Shaping a nanobody against a GIY-YIG domain-containing protein

The surface covered by the binder was a mostly helical patch on a GIY-YIG domain-containing protein. The binder was a nanobody, and each mutant was compared with the baseline, the best design up to that point. All structures and binding effects described here were predicted by computation, and none was measured in a laboratory.

Target sequence: MARRKHRYYVYVVVLDDKVWNEARFRRANPDYRFDKPCVYVGMTGLDPDLRFDRHKAGIQANRYVRDYGLRLVPELYEVFNPMPYRGAQEMEVELAIGLREAGYGVWQA

Starting nanobody: QLQLVESGGGLVQAGGSMRLSCAASRNVAGYEMGWHRQAPGKQRELVAKISGGDPYYADSVKGRFTISRDNTKNTVYLQMNSLKVEDTAVYYCAALFVVVNLRYWGQGTQVTVSS

This is the structural model for those sequences.
């Protein structure tokens, strides 16, 4: 019932390990465990598949997703979707925090 | 790091009621929240958990205990009714971030049920 009125999504993109060559990415991830993936966490009012395609095409894109994005990782986010706008904003932050605490390298929108 | 702080424990007579609270240091809406307990000389056991409003209870507490949450206060509660001496334990709040199986624990609060 409530899901039909929720139009926002969180999503996670796995990034090529070469993203670790970016000094800003390293500074954002002091607790990164090198056996864990590097990821981007974002939110969108679009289907995450469409949002990912737009990133790769450079349309209103995050440069890490554009340059290093490999694929979506639905197992890390699909359980939370869909949400109201505020819920997605809060979940984007919480998902990024939780993934960093699990040792992932994270860039968040 | 997520921090969990339990409160509300203490001494209560058998048949009585008590409510435990667990205050989280940040938003826990994306977490499965739960209560575990550990009696002296025994292993810690699950008492109750809640994920997205769907509660689960151990058989030993069904019908007597109720888990709930207040998202506006980042707080999870355990309402304990019809308490028995066997319920005497340290009660621990737990938060599980299911998507990466990351679990946090509180420091615990003592509940003592006297006859």
């Amino acid at each position: 019932m409530a899901r039909r009125k929720h139009r926002y999504y969180v999503y996670v993109v796995v990034l090529d390990d070469k993203v670790w060559n970016e000094a800003r990415f390293r500074r954002a991830n002091p607790d990164y465990r090198f056996d864990k993936p590097c990821v981007y966490v974002g939110m969108t009012g679009l289907d995450p598949d469409l949002r990912f395609d737009r990133h790769k095409a450079g349309i209103q894109a995050n440069r890490y997703v554009r340059d290093y994005g490999l694929r979506l990782v639905p197992e890390l986010y699909e359980v939370f979707n869909p949400m109201p706008y505020r819920g997605a904003q809060e979940m984007e932050v919480e998902l990024a925090i939780g993934l960093r605490e699990a040792g992932y390298g994270v860039w968040q929108a | 790091q997520l921090q969990l702080v339990e409160s509300g424990g203490g001494l209560v007579q058998a048949g009585g009621s008590m409510r435990l609270s667990c205050a989280a240091s940040r938003n826990v809406a994306g977490y499965e929240m739960g209560w575990h307990r550990q009696a002296p000389g025994k292993q810690r056991e699950l008492v109750a958990k809640i994920s997205g409003g769907d509660p689960y209870y151990a058989d030993s507490v069904k019908g007597r205990f109720t888990i709930s949450r207040d998202n506006t206060k980042n707080t999870v509660y355990l309402q304990m009714n019809s308490l028995k001496v066997e319920d005497t334990a340290v009660y621990y709040c737990a938060a599980l971030f299911v998507v990466v199986n990351l679990r946090y624990w509180g420091q615990g609060t003592q509940v003592t049920v006297s006859s």

Residues were numbered sequentially along each chain, without an antibody numbering scheme. The starting nanobody, the first baseline, could not be placed reliably on the target.

The first mutation, Phe97Leu in the binder's CDR3 loop, had a negative predicted effect. It traded an aromatic ring for a smaller aliphatic group, but neither design had a dependable pose from which to read a cause.

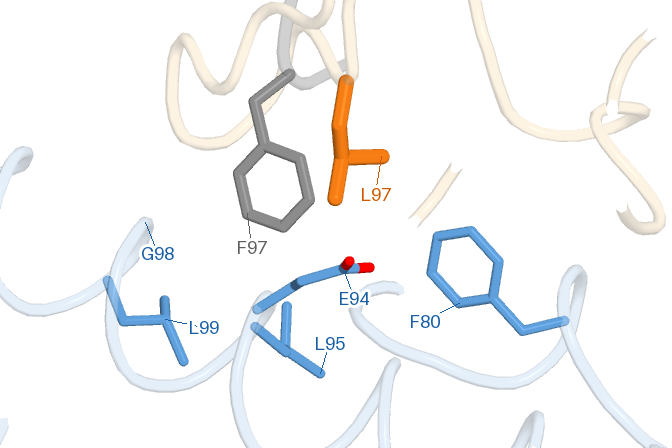
Phe97Leu with target Phe80, Leu95, Gly98 and Leu99, showing the old side chain in gray, the new in orange and target residues in blue. Throughout, dashed lines are the polar contacts of just the one model drawn; some don't hold up in repeat predictions, and the text doesn't count them.

For Leu102Tyr, also in CDR3, the predicted effect was negative. With this larger, more polar side chain, the binder's placement remained uncertain.

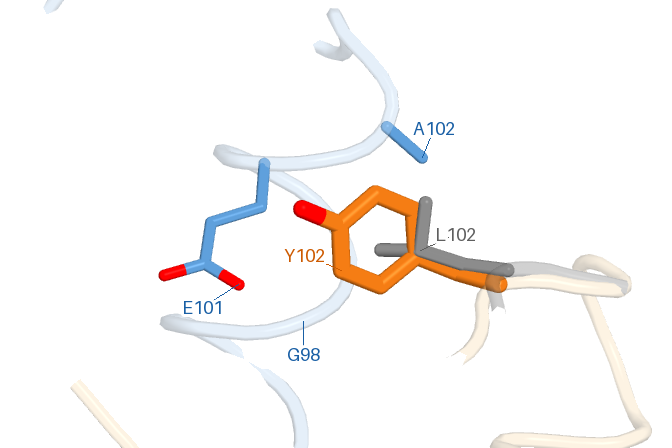
Leu102Tyr with target Gly98, Glu101 and Ala102.

Val100Lys put a charge into CDR3, with a negative predicted effect. No trustworthy contacts were available to explain it.

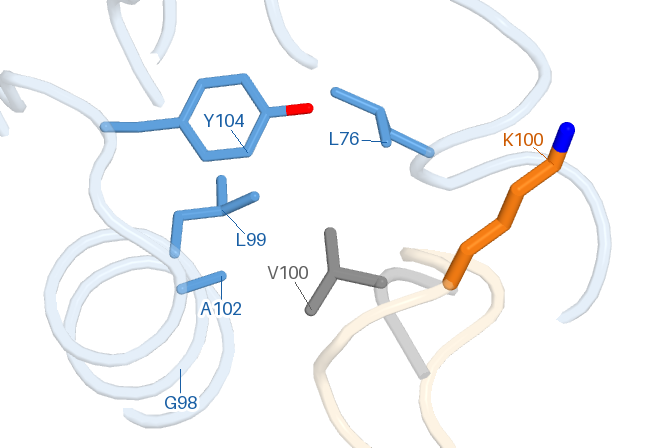
Val100Lys with target Leu76, Leu99, Ala102 and Tyr104.

Asn27Pro + Val100Tyr altered CDR1 and CDR3 together, and the predicted effect was negative. The pose stayed unresolved, and the roles of the rigid proline and bulky tyrosine could not be separated.

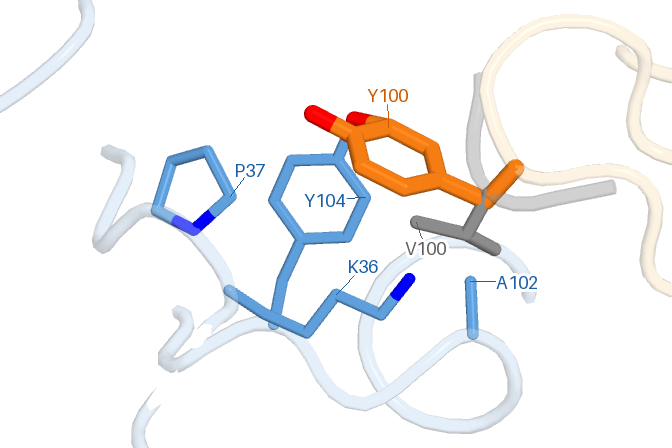
Val100Tyr with target Lys36, Pro37, Ala102 and Tyr104, the old binder laid onto the new pose.

The predicted effect of Val99Phe in CDR3 was negative. Extra hydrophobic bulk here did not settle the binder onto a site.

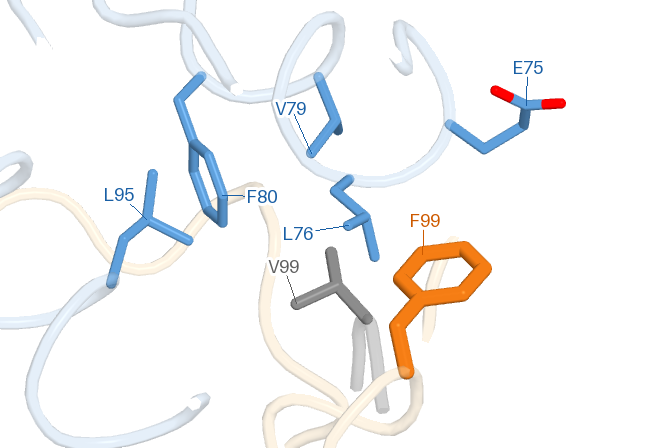
Val99Phe with target Leu76, Val79, Phe80 and Leu95.

Arg26Lys, which preserved a charge in CDR1, had a negative predicted effect. Again no reliable structure offered a reason, and the starting design remained the baseline.

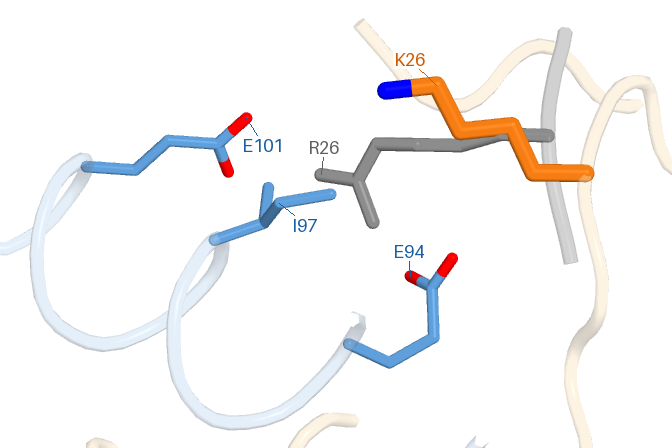
Arg26Lys with target Glu94, Ile97 and Glu101.

Gly30Val in CDR1 had a large positive predicted effect and became the baseline. The binder now adopted a well-defined pose, with Val30 resting against target Phe80, Met91 and Glu94. Glycine has no side chain and leaves a loop flexible, so valine probably helped by covering this largely nonpolar spot, and perhaps by restraining CDR1.

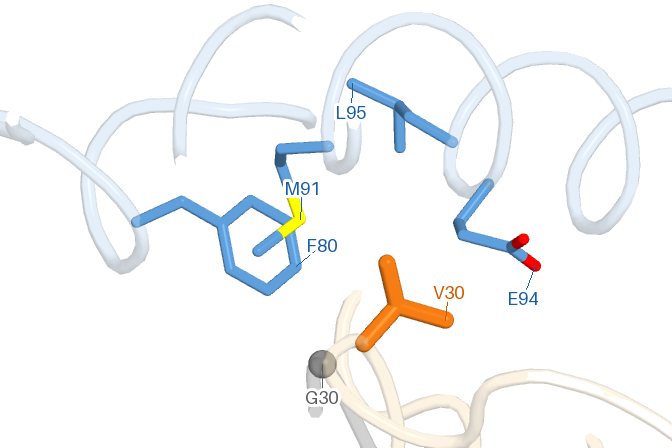
Gly30Val with target Phe80, Met91, Glu94 and Leu95.

At the neighboring position, Ala29Asn was predicted to be neutral and was not retained. Alanine had only grazed target Met91, whereas asparagine formed a hydrogen bond with target Glu90, and binder Val30 reached target Leu95. The new bond may have done little more than replace bonds to water.

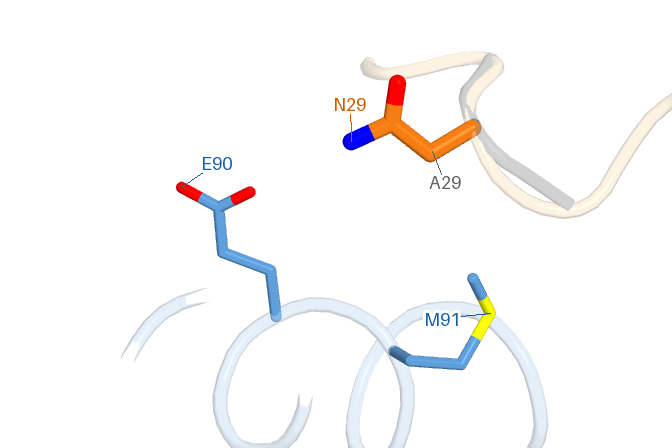
Ala29Asn with target Glu90 and Met91.

With Asn27Lys in CDR1, the predicted effect was positive, and the mutation was carried forward. Lysine kept asparagine's contact with target Glu94 and added a salt bridge to target Glu90, suggesting that a long, basic side chain suited this acidic stretch. The backbones of binder Ala29 and Val30 gained hydrogen bonds to target Glu94, and Val30 met target Leu95, although binder Arg26 lost its salt bridge to Glu94.

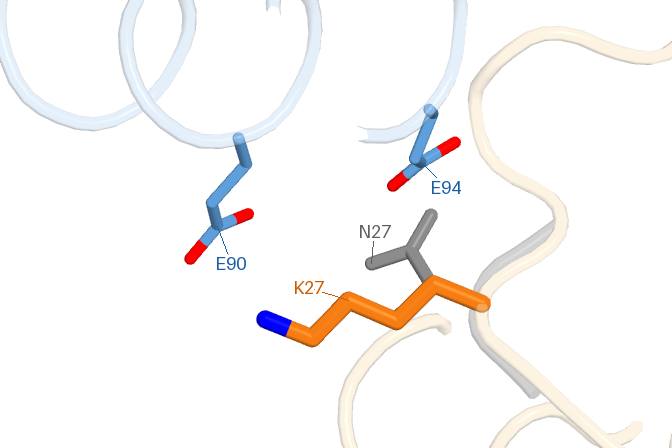
Asn27Lys with target Glu90 and Glu94.

Ala29Asn + Ser51Phe, spanning CDR1 and CDR2, gave a positive predicted effect, and both mutations entered the baseline. Ser51 had made no lasting contact, but Phe51 lay against target Val79 and Phe80. Asn29 leaned on target Met91 and Glu94, while the backbone bonds from binder positions 29 and 30 to Glu94 disappeared. Binder Arg26 recovered its salt bridge, and the backbone of binder Gln1 bonded to target Glu101. The earlier neutrality of Ala29Asn pointed toward the added hydrophobic contact as the cause, but Ser51Phe was never tested alone.

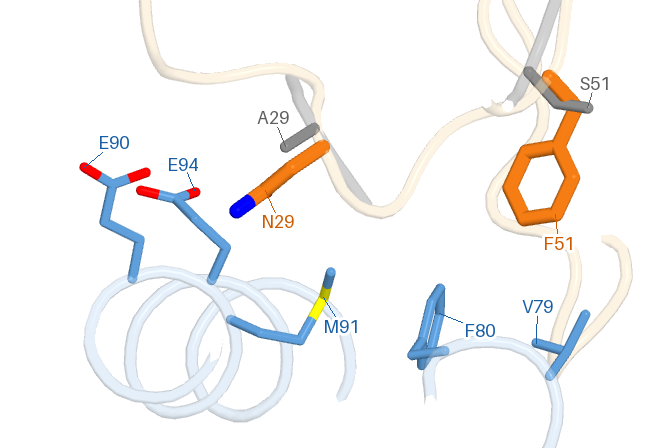
Ala29Asn + Ser51Phe with target Val79, Phe80, Met91 and Glu94.

Phe97Lys had a strongly negative predicted effect. In the baseline, the ring covered target Leu95, Gly98 and Leu99, whereas the mutant could no longer be placed with confidence. A charge was presumably costly to bury against such a nonpolar surface.

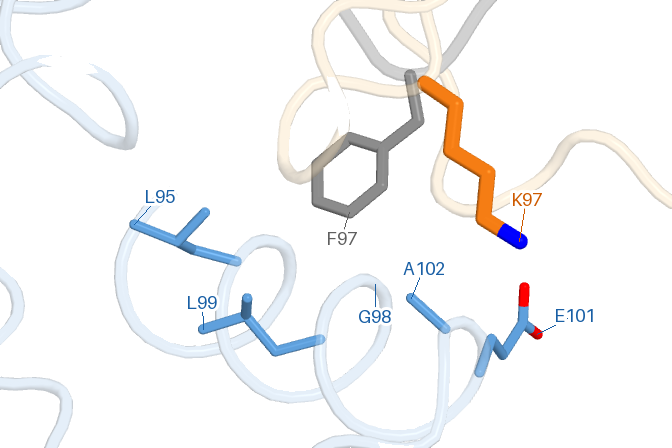
Phe97Lys with target Leu95, Gly98 and Leu99.

Asn101Gly in CDR3 left the prediction essentially unchanged, and the baseline stood. Neither residue touched the target consistently, which may explain the tolerance.

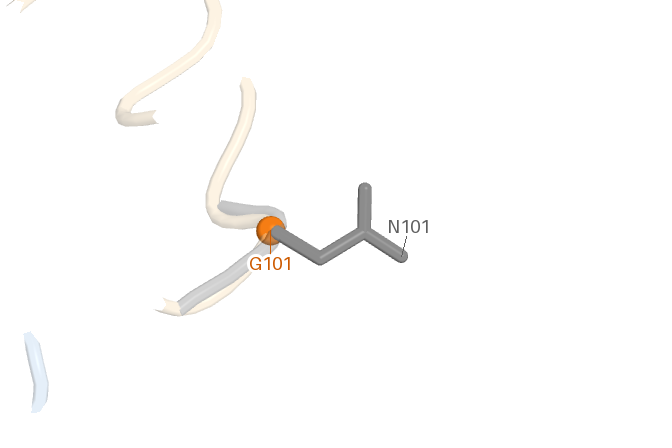
Asn101Gly, with no target residue close enough to be drawn.

For Phe97Ile, the predicted effect was large and negative. Isoleucine still reached target Gly98 but lost both flanking leucines. Binder Gln1 and Leu2 gave up backbone hydrogen bonds to target Glu101, and binder Asn29 left target Met91. New contacts from binder Val100 to target Ala102 and from binder Leu102 to target Glu101 did not compensate. Hydrophobicity alone thus seemed insufficient: a flat ring can lie across the space that glycine leaves on a helix in a way that a branched chain may not.

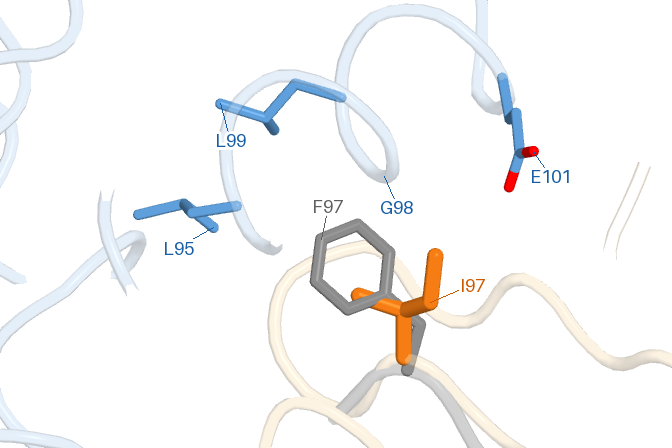
Phe97Ile with target Leu95, Gly98, Leu99 and Glu101.

The CDR3 mutant Val99Pro + Asn101Gly + Leu102Asn showed a positive predicted effect and replaced the baseline. Pro99 preserved valine's contacts with target Leu76 and Phe80 and added target Leu95. Gly101 remained uninvolved, and Asn102 touched target Ala102 as leucine had. Proline may have improved the fit while stiffening the loop, but the gain could be assigned only to the combination, since Asn101Gly alone had been neutral and the other two were not isolated.

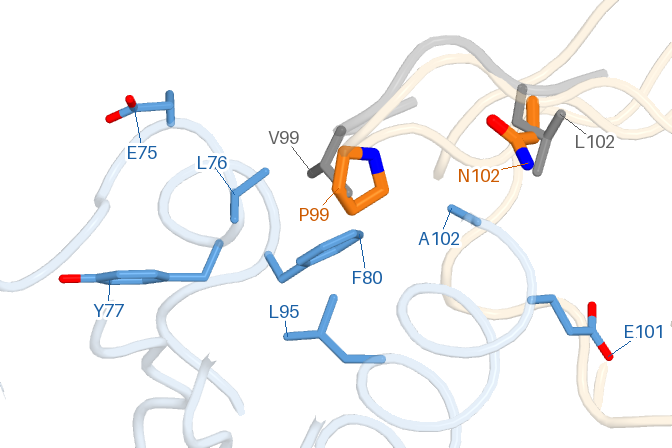
Val99Pro + Leu102Asn with target Leu76, Phe80, Leu95 and Ala102.

In CDR1, Tyr31Arg produced a strongly negative predicted effect. Tyrosine had only brushed target Glu101, yet with arginine the pose became unreliable. So slight a contact did not explain the loss, and the ring may instead have supported the binder's own loops.

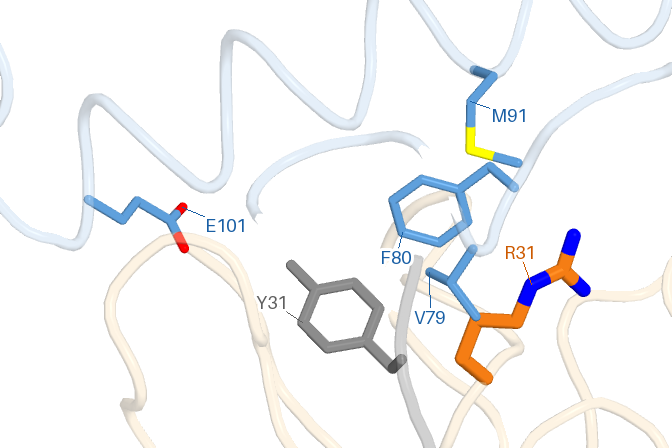
Tyr31Arg laid onto the earlier design's pose, with target Val79, Phe80, Met91 and Glu101.

The predicted effect of Tyr104Lys in the binder's CDR3 was neutral, so tyrosine stayed. Its hydrogen bond to target Glu101 became a salt bridge in the mutant, while binder Asn102 lost contact with target Ala102. Either polar partner appeared adequate for this glutamate.

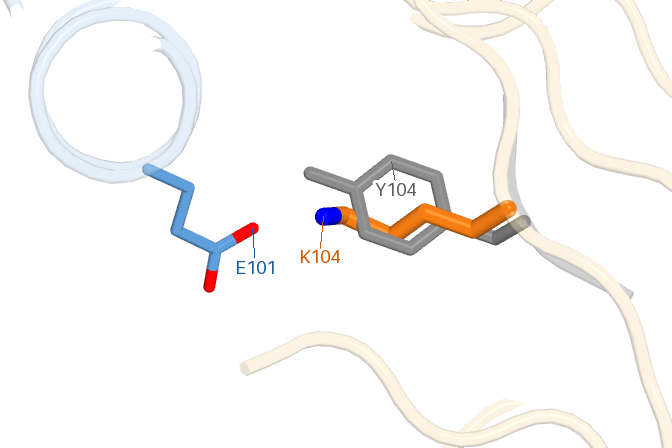
Binder Tyr104Lys with target Glu101.

Phe97Ser brought a large negative predicted effect. With the ring removed from target Leu95, Gly98 and Leu99, no dependable pose remained. Serine was probably too small and polar to cover them, consistent with a preference for phenylalanine over every replacement tried.

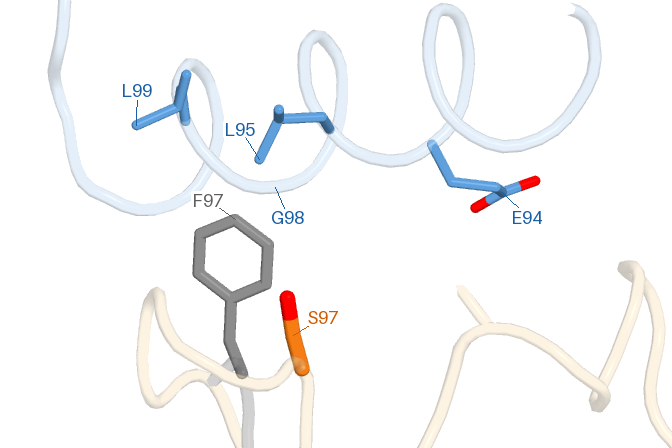
Phe97Ser with target Glu94, Leu95, Gly98 and Leu99.

For Lys27Asn + Tyr31Leu + Phe51Asp, the predicted effect was strongly negative. At binder position 27, the salt bridge to target Glu90 gave way to a hydrogen bond. Leu31 made no persistent contact, and Asp51 lost the ring's hold on target Val79 and Phe80. Binder Asn29 also left target Met91 and Glu94, and binder Gln1 lost its bond to target Glu101, although binder Tyr104 now pressed against that glutamate. Any of the three mutations could have contributed.

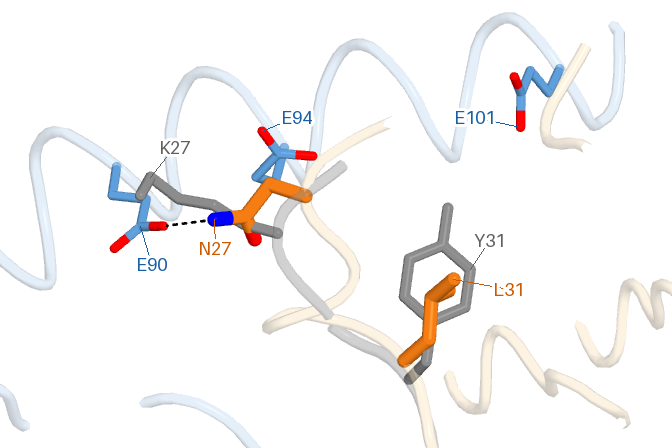
Lys27Asn + Tyr31Leu with target Glu90, Glu94 and Glu101.

The best design overall carried Asn27Lys + Ala29Asn + Gly30Val + Ser51Phe + Val99Pro + Asn101Gly + Leu102Asn. Relative to the start, the predicted effect was large and positive, and the interface was modelled with confidence.

Final nanobody: QLQLVESGGGLVQAGGSMRLSCAASRKVNVYEMGWHRQAPGKQRELVAKIFGGDPYYADSVKGRFTISRDNTKNTVYLQMNSLKVEDTAVYYCAALFVPVGNRYWGQGTQVTVSS

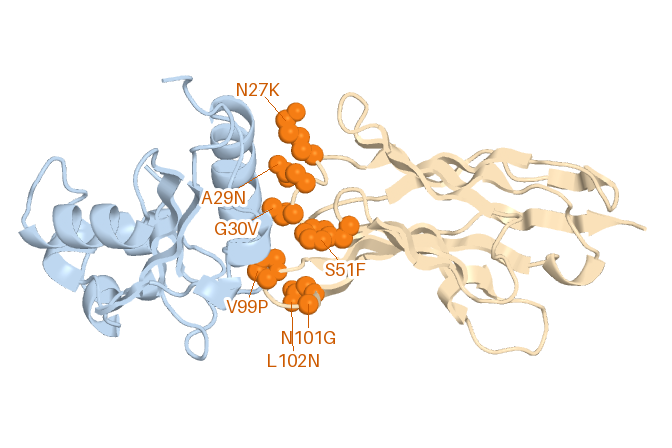
The whole final complex, with the target in pale blue, the binder in pale orange and side chains that differ from the start as orange spheres.

Taken together, the predictions favored a binder that covered the target's nonpolar patch and supplied polar partners for the adjoining glutamates. The clearest needs were a compact hydrophobic side chain at binder position 30, against target Phe80, Met91 and Leu95, and an aromatic ring at position 97, over target Leu95, Gly98 and Leu99. Binder Phe51 and Pro99 extended this cover to target Val79 and Leu76, although each arrived with other mutations, and binder Val100 met target Ala102 and Tyr104. Along the acidic edge, the favored design paired its Lys27 with target Glu90, its Arg26 with target Glu94 and Glu101, and a hydrogen-bond donor at its position 104 with Glu101. The predictions disfavored glycine at binder position 30, aliphatic, polar or charged replacements for Phe97, and arginine in place of Tyr31, so the nearby glutamates did not make a basic residue welcome everywhere.